# Sequence Changes at the Interface Between a Minibinder and Uracil-DNA Glycosylase

The target was uracil-DNA glycosylase, an enzyme that removes uracil from DNA. The binder was a 64-residue minibinder, altered by one or two mutations at a time, with each candidate built on the running best. Structures and changes in binding alike were computed, and none was measured.

Target sequence: MTITNNSWDALIQREKKKDYLNDLDWALAREYKTKKIYPPKGQIFEALKKTPKENVKVVILGQDPYHGEGQAHGMAFSVNHGVKIPPSLRNMYKELENEYDVPFSRDGNLEDWAKDGVLLLNPILTVEEGKPLSHEKLGWQRFTDEIIDELEKQDQPIVYLLWGSKAR

Starting binder sequence: MELREVAKSFLESLPPNIPLKNAKIRVLKGSEDVIVLELGGKGFKKIIKVTKKKENKYLIEINV

A model of the two together, with the target as the first chain:
Amino acid sequence: MTITNNSWDALIQREKKKDYLNDLDWALAREYKTKKIYPPKGQIFEALKKTPKENVKVVILGQDPYHGEGQAHGMAFSVNHGVKIPPSLRNMYKELENEYDVPFSRDGNLEDWAKDGVLLLNPILTVEEGKPLSHEKLGWQRFTDEIIDELEKQDQPIVYLLWGSKAR
Amino acid sequence: MELREVAKSFLESLPPNIPLKNAKIRVLKGSEDVIVLELGGKGFKKIIKVTKKKENKYLIEINV
């Protein structure tokens, strides 16, 4: 079964055979059926789809997806085209650009970063609308830890980017 | 790879419109596994710390 149609699929298929991820899949099915869950189900693995394992040069970790309608599309910090820049992305731009008047209309879709080797990874890949960290206990962090472990085995140089002010 | 070159490679992976990409790099402090750099550009300075965690795995901390 191909989820990302790239080098991450072997890891994803391996993890899907484990009980914790099977339990997570069942919980997610119920959550998506009964609640507003972000990102849309087809975009959960978008970061992995856009940045194959061998292409990863930089890892930027978020937390969980944006919990507002229309915001999240499966990449940490990134928003759909046409969506106003959220505070977390604005703060990331401040750290990288030292720019305080980033216009709300600036395109906040970071797909080009992903294509250039930046893995924009949330440790928690889903969230209920309006309820940040609501899916933190579903087992996502065990899955994303496996992603980090796999990156530790790669031969290319990989930089993990940490922010000096994590809450900002 | 030398830690200064790791920093340059990181900056080159950033999009072209990021001011840090064109920053002038100045070494402030260094050892075998840690380097502290000043990134300077028009109207900004950033201090970054580059740490070698193990072969080919690096940590960059951006702090103001």

In the starting model, the binder's fourth strand (residues 57 to 62) lay beside a target strand, pairing backbone to backbone with Ile158, Tyr160, Leu162 and Gly164. Its side chains lay against Val159, Leu161 and their neighbours, and Phe10 on the first helix met Val58 and Leu161. At one end of the strand, Lys54, Asn56 and Lys57 faced target residues Glu152 to Pro157. A loop from Leu14 to Leu20 reached target residues Leu96, Glu97 and Trp113. Nearby, Lys46 hydrogen-bonded through its side chain to the backbone of target Lys94 and Glu95.

## Candidate 1: Ile18 to Asp and Leu20 to Ile

Both mutations fell in the binder's 14 to 20 loop. In the starting design, Ile18 lay against target Leu96 and Glu97, and Leu20 against Leu96. The pair was expected to hurt binding, so the starting design remained the running best. The variant's modelled placement was too uncertain for its new contacts to be read. A likely reason is that Asp18 put a negative charge near Glu97 where a greasy side chain had been.

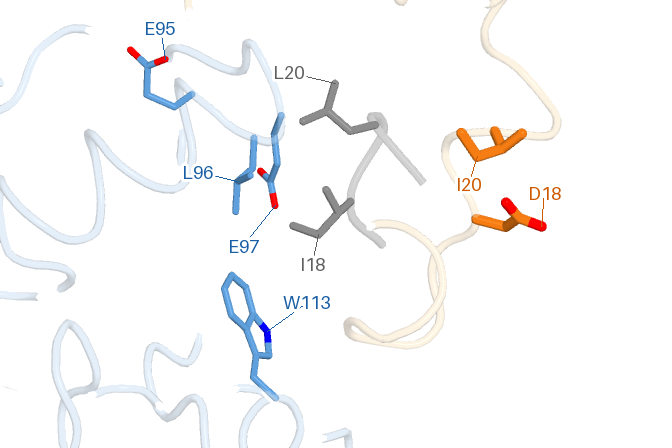
Ile18 to Asp and Leu20 to Ile, with the variant laid onto the earlier pose near target Glu95, Leu96, Glu97 and Trp113; old side chains are gray, new ones orange and target residues blue. Here and below, any dashes link polar atoms that lie close in one sampled model; the description keeps to bonds found in a majority of the models.

## Candidate 2: Ser13 to Thr

Ser13 sat on the first helix of the starting design, lightly touching target Val58, Asp116 and Val118. Replacing it with threonine was expected to help, and Thr13 was carried forward. The new side chain rested more firmly on Val58, although Lys46 lost its contact with Asn98. Threonine's extra methyl group probably filled a little more of the space beside that valine.

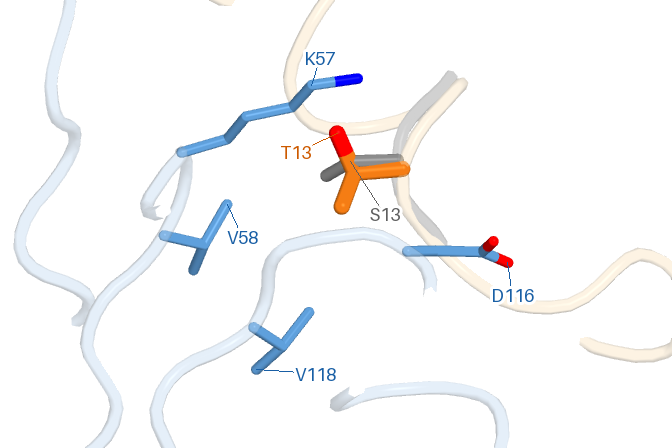
Ser13 to Thr, with target Lys57, Val58, Asp116 and Val118.

## Candidate 3: Pro15 to Phe and Tyr58 to Phe

Pro15, in the loop, lay against target Trp113. Tyr58, on the fourth strand, covered Pro157 and Val159 while its backbone bonded to Ile158 and Tyr160. Together the mutations were expected to make almost no difference, and the running best stood. Phe58 kept every contact of the tyrosine, which suggests that the ring mattered more here than the hydroxyl. Phe15 moved to Leu96 and Glu97, and contacts made by Pro19, Gly43 and Lys46 were lost.

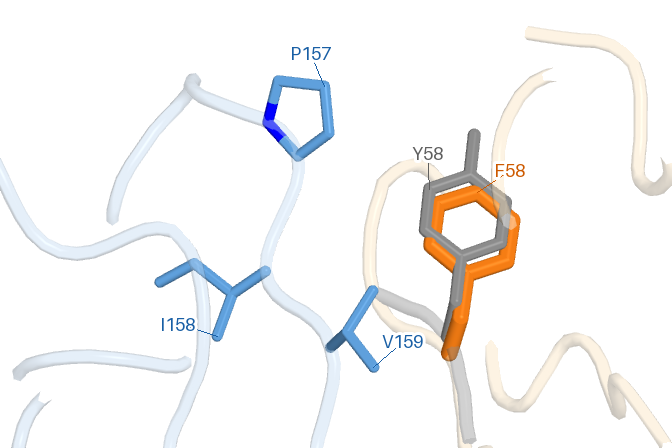
Tyr58 to Phe, with target Pro157, Ile158 and Val159.

## Candidate 4: Ile18 to Asp and Leu20 to Ile

The pair from the first candidate was tried again, now alongside Thr13. In this running best, Ile18 touched target Tyr93, Leu96 and Glu97, and Leu20 again lay on Leu96. Here too the change was expected to hurt. This time the contacts could be read: Ile20 still met Leu96, but Asp18 kept only Glu97. The likely cost was the exchange of a greasy contact for a negative charge beside another negative charge, though the two mutations were never separated.

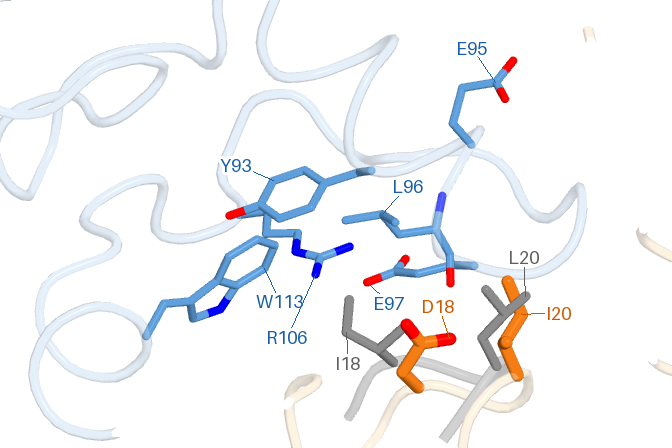
Ile18 to Asp and Leu20 to Ile, with target Tyr93, Glu95, Leu96, Glu97, Arg106 and Trp113.

## Candidate 5: Lys54 to His and Asn56 to Val

Lys54, on the third strand, formed a salt bridge with target Glu152. In the following loop, the side chain of Asn56 hydrogen-bonded to the backbone of Asp155 and lay against Gln156 and Pro157, while its own backbone paired with Ile158. Changing both was expected to hurt binding. His54 still hydrogen-bonded to Glu152, and Val56 kept Gln156 and the backbone pairing. The bond to Asp155 was gone, probably because valine has no polar group with which to make it.

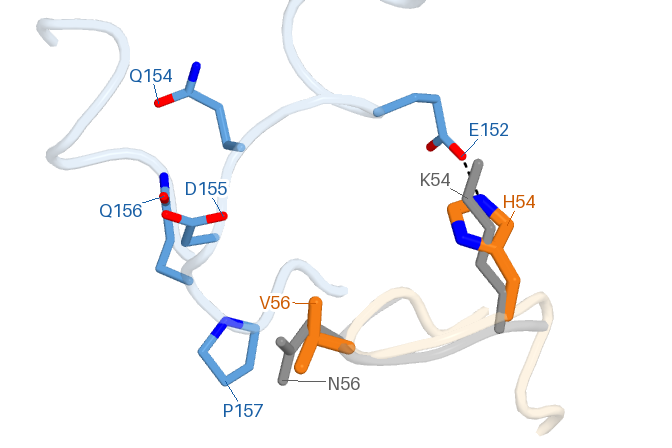
Lys54 to His and Asn56 to Val, with target Glu152, Gln154, Asp155, Gln156 and Pro157.

## Candidate 6: Met1 to Asp and Asn56 to Gly

Met1, at the start of the chain, made slight contact with target Pro157. Asn56 held the Asp155 backbone and covered Gln156 and Pro157, as before. This pair, too, was expected to hurt. Asp1 had no steady contact, and Gly56 kept only its backbone bond to Ile158. Glycine has no side chain to replace what asparagine supplied, which may account for much of the loss, but Met1 had changed as well.

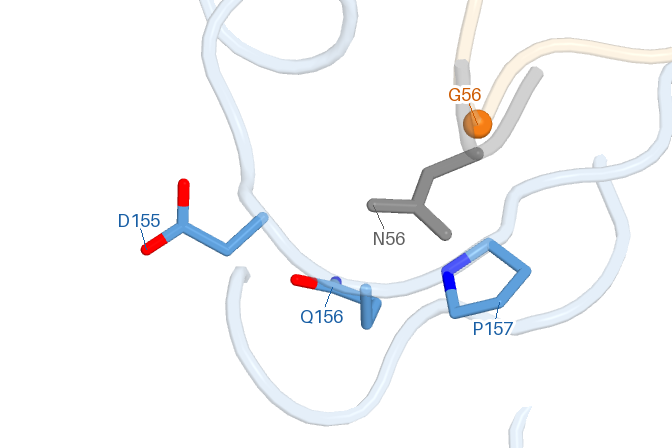
Asn56 to Gly, with target Asp155, Gln156 and Pro157.

## Candidate 7: Leu14 to His and Asn56 to Leu

Leu14, just after the first helix, lightly touched target Trp113. Asn56 was again the second position, with its side-chain bond to the Asp155 backbone. The prediction was severe: the pair was expected to hurt binding badly. Leu56 still met Pro157 and paired with Ile158 but lost Asp155 and Gln156, while His14 only grazed Val58 and Val118. Leucine's size could not make up for the missing polar group, it seems. Thr13 also came away from Val58, so the damage was not confined to one site.

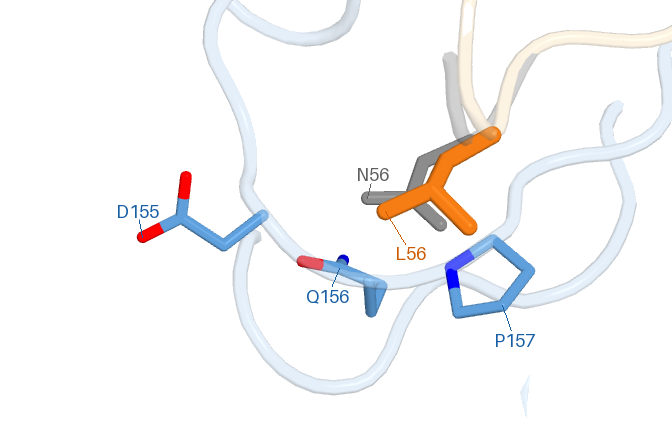
Asn56 to Leu, with target Asp155, Gln156 and Pro157.

## Candidate 8: Pro16 to Asp and Lys29 to Glu

Neither residue had a steady contact with the target. Pro16 belonged to the 14 to 20 loop and Lys29 to the first strand. The two mutations were expected to help, and both joined Thr13 in the running best. Asp16 and Glu29 made no steady contact either, so the interface does not explain the gain, and neither change can be credited alone.

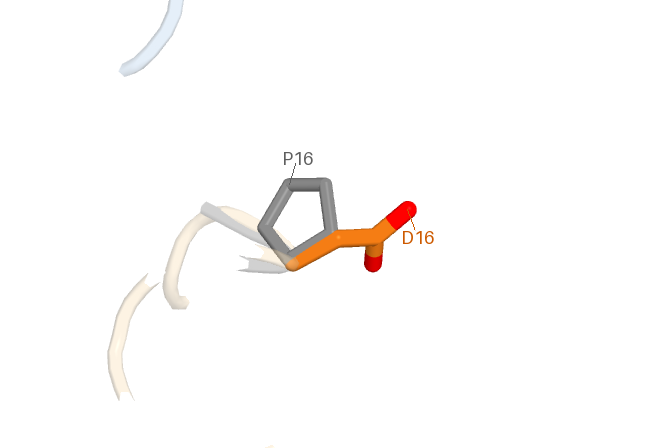
Pro16 to Asp, with no target residue close enough to be drawn.

## Candidate 9: Asn17 to Ala and Leu59 to Ile

Asn17 lightly touched target Glu97 and Arg106 from the loop. Leu59, on the fourth strand, lay against Tyr160 and Leu162. Replacing both was expected to leave binding about where it was, and neither was kept. Ala17 still grazed Arg106, and Ile59 held Leu162 but not Tyr160. Ile59 was still greasy, which may be why so little changed.

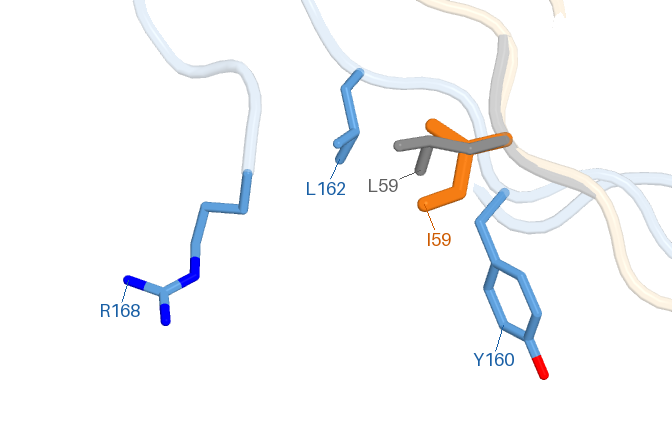
Leu59 to Ile, with target Tyr160, Leu162 and Arg168.

## Candidate 10: Gly43 to Asp and Asn63 to Asp

Gly43 sat in a loop with a faint contact to target Asn98. Asn63, just beyond the fourth strand, hydrogen-bonded to Glu95. With aspartate at both positions, binding was expected to be hurt. Asp43 touched Asn98 no more than glycine had, whereas Asp63 now faced Glu95 with a like charge. Repulsion there is the likelier cause, though the pair was not split.

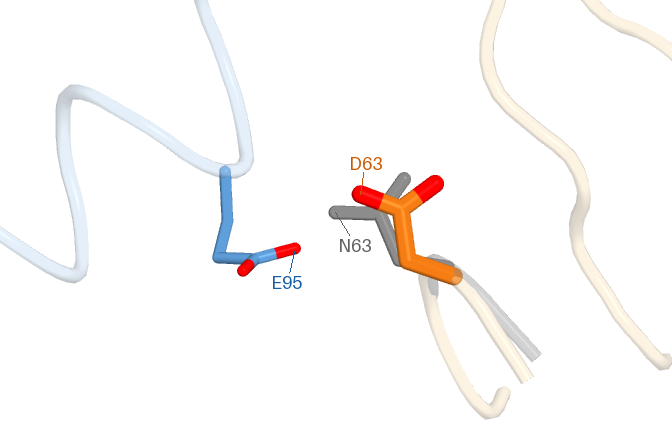
Asn63 to Asp, with target Glu95.

## Candidate 11: Thr13 to Ser and Tyr58 to Phe

This candidate returned position 13 to its original serine, giving up threonine's contact with target Val58. It also changed Tyr58, which lay on Pro157 and bonded through its backbone to Ile158 and Tyr160. Such a pairing was expected to hurt. Phe58 kept the tyrosine's contacts, while Ser13 only grazed Val58, Asp116 and Val118. The loss of threonine's methyl group is the more likely cause, in line with the second candidate.

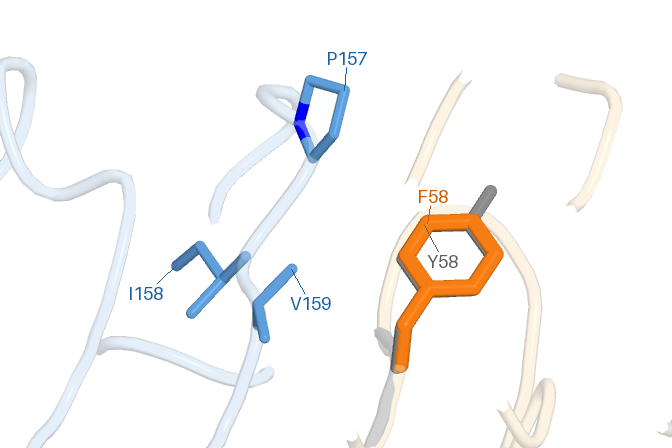
Tyr58 to Phe, with target Pro157, Ile158 and Val159.

## Candidate 12: Asn17 to Leu

Asn17 was changed alone, from a polar residue that lightly touched target Glu97 and Arg106 to a larger, greasy one. The mutation was expected to hurt binding badly. Leu17 did gain contact with Leu96 and Glu97, but Ile18 lost Tyr93 and Trp113, and Pro19 lost Glu97. Leucine seems to have claimed space at its neighbours' expense.

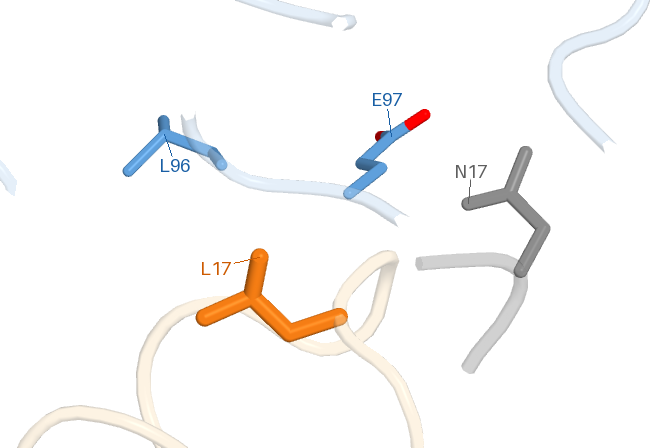
Asn17 to Leu, with the old binder laid onto the new pose near target Leu96 and Glu97.

## Candidate 13: Ile18 to Tyr and Tyr58 to Ser

In the running best, Ile18 touched target Tyr93, Glu97 and Trp113, and Tyr58 lay on Pro157 with its backbone paired to the target strand. Swapping both was expected to hurt a great deal. No dependable placement emerged, so the new contacts could not be read. Serine's small side chain could hardly have covered what the tyrosine ring did, but the larger residue at position 18 may have contributed.

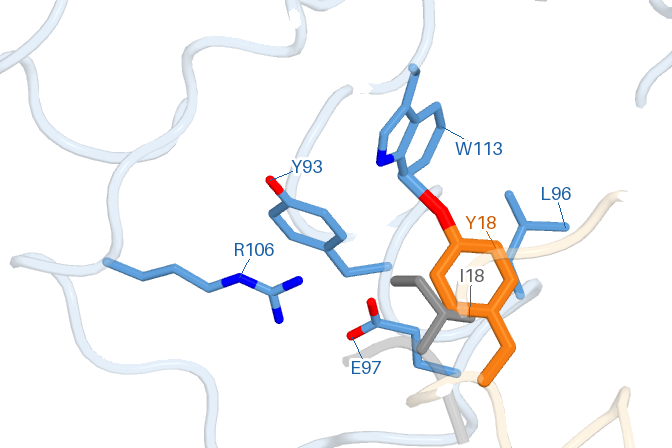
Ile18 to Tyr, with target Tyr93, Leu96, Glu97, Arg106 and Trp113.

## Candidate 14: Ile60 to Tyr

Ile60 sat in the middle of the fourth strand, against target Val159 and Leu161, with backbone bonds to Tyr160 and Leu162. Tyrosine in its place, with no other change, was expected to hurt binding badly. Tyr60 kept the backbone bonds and Val159 but lost Leu161. Contacts of Ile18, Asn56 and Tyr58 disappeared too, so the bulkier ring probably did not fit without disturbing the surroundings.

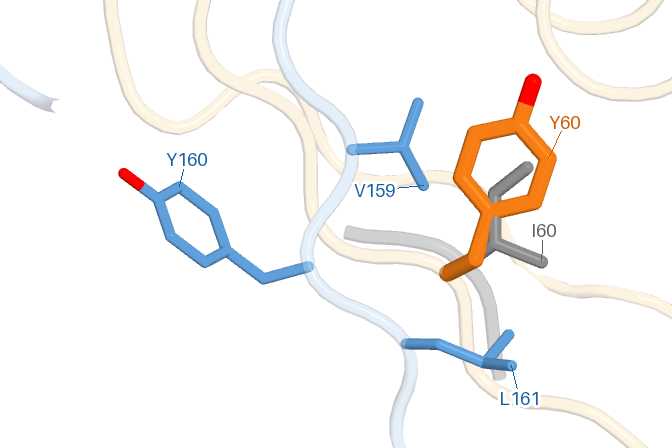
Ile60 to Tyr, with target Val159, Tyr160 and Leu161.

## Candidate 15: Leu14 to Glu and Lys57 to Glu

Leu14 made its slight contact with target Trp113. The binder's Lys57, opening the fourth strand, lay against Glu152 and Ile158, and its side chain hydrogen-bonded to the backbone of Gln154. Two glutamates here were expected to do great harm, and the model gave no reliable placement. Glu57 would have set a negative charge near Glu152, a plausible cause, although Leu14 had changed too.

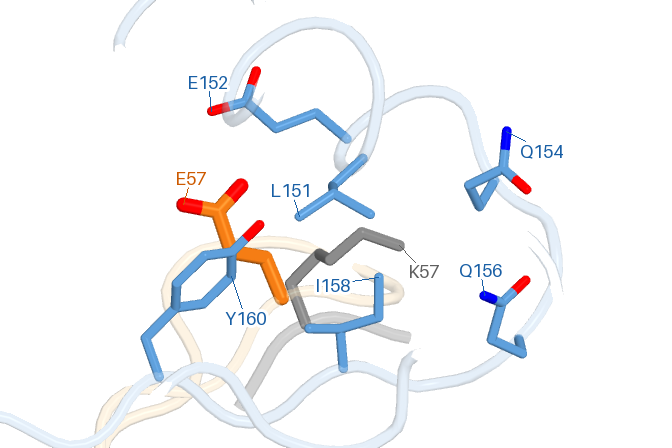
Lys57 to Glu, with target Leu151, Glu152, Gln154, Gln156, Ile158 and Tyr160.

## Candidate 16: Lys42 to Glu and Leu59 to Ala

Lys42, in a loop, had no steady contact with the target. Leu59 lay on Tyr160 and Leu162. The combined change was expected to be close to neutral, and the running best was retained. Glu42 remained without a contact, and Ala59 still reached Leu162. As with isoleucine earlier, trimming this side chain seemed to cost little, perhaps because part of the greasy contact survived.

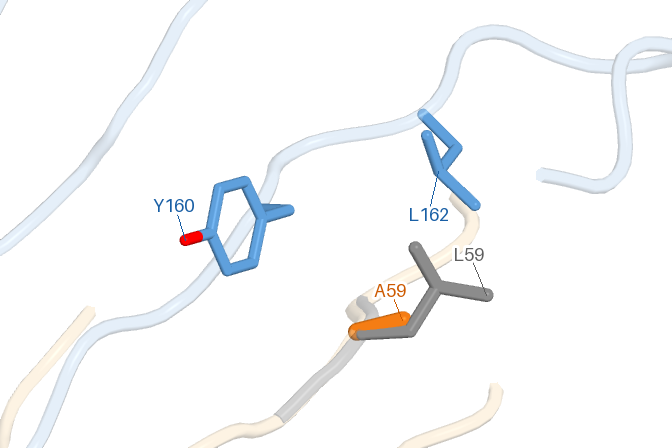
Leu59 to Ala, with target Tyr160 and Leu162.

## Candidate 17: Val6 to Lys and Lys54 to Tyr

Val6, on the first helix, barely met target Val159. Lys54 still held its salt bridge to Glu152. Changing the two together was expected to hurt binding severely, and again no trustworthy placement resulted. Tyrosine carries no positive charge to answer Glu152, which may explain part of the loss. The share due to Lys6 is unknown.

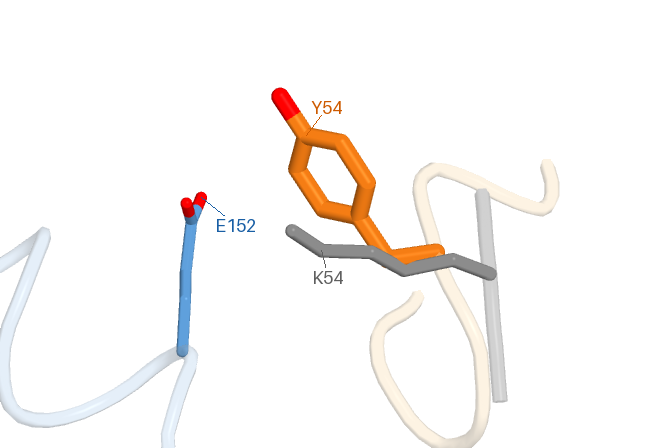
Lys54 to Tyr, with target Glu152.

## Candidate 18: Asn17 to Arg and Glu61 to Val

Asn17 made only faint contact with target Glu97 and Arg106, and Glu61, on the fourth strand, lay on Leu162. The two mutations were expected to help, and both entered the running best. Arg17 formed a salt bridge with Asp112, despite lying near the like charge of Arg106. Val61 only grazed Leu162, Trp163 and Gly164. The new salt bridge is the clearest candidate for the gain, but the effects were not separated.

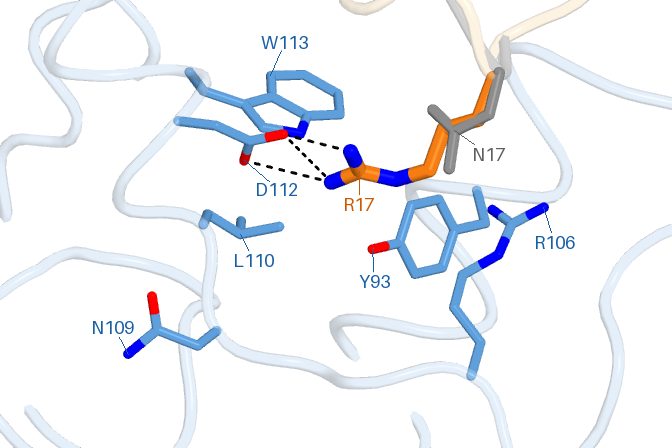
Asn17 to Arg, with target Tyr93, Arg106, Asn109, Leu110, Asp112 and Trp113.

## Candidate 19: Lys57 to Tyr

The binder's Lys57 was now changed alone. It had lain against target Glu152 and Ile158, its side chain bonded to the backbone of Gln154. The mutation was expected to hurt binding badly, and the placement became too uncertain to read. Tyrosine's lack of a positive charge near Glu152 is one likely reason.

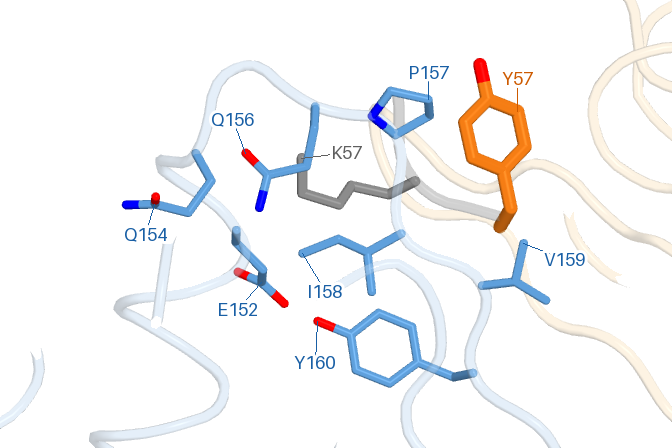
Lys57 to Tyr, with target Glu152, Gln154, Gln156, Pro157, Ile158, Val159 and Tyr160.

## The best design and what this target wanted from a binder

The best design overall was candidate 18, carrying Thr13, Asp16, Arg17, Glu29 and Val61. It was expected to bind far better than the starting design.

Final binder sequence: MELREVAKSFLETLPDRIPLKNAKIRVLEGSEDVIVLELGGKGFKKIIKVTKKKENKYLIVINV

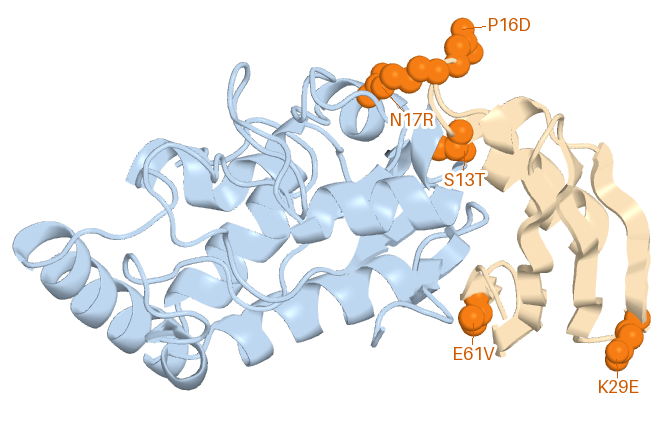
The whole final complex, with the target in pale blue, the binder in pale orange and the side chains that differ from the start as orange spheres.

The predictions favored a binder strand paired with target residues 158 to 164, with a compact, greasy residue at position 60, where tyrosine alone was badly predicted. Position 58 appeared to want an aromatic ring: phenylalanine kept tyrosine's contacts, while serine appeared only in a poor pair. Position 59 seemed forgiving, since isoleucine and alanine each came in nearly neutral pairs.

At the strand's start, lysine was favored at position 57, where tyrosine alone was expected to be very harmful. Lysine at 54, facing Glu152, and asparagine at 56, bonded to the Asp155 backbone, were also favored, though their replacements were always tested with another mutation. Near Glu95 and Glu97, the predictions advised against added negative charge, with the same caution for positions 63 and 18.

Threonine suited position 13, beside Val58. At position 17, leucine alone was poorly predicted, whereas arginine, able to reach Asp112, came with a gain shared with Val61. The benefit of Asp16 and Glu29 remained unexplained by contacts, a reminder that not every predicted gain can be read from the interface.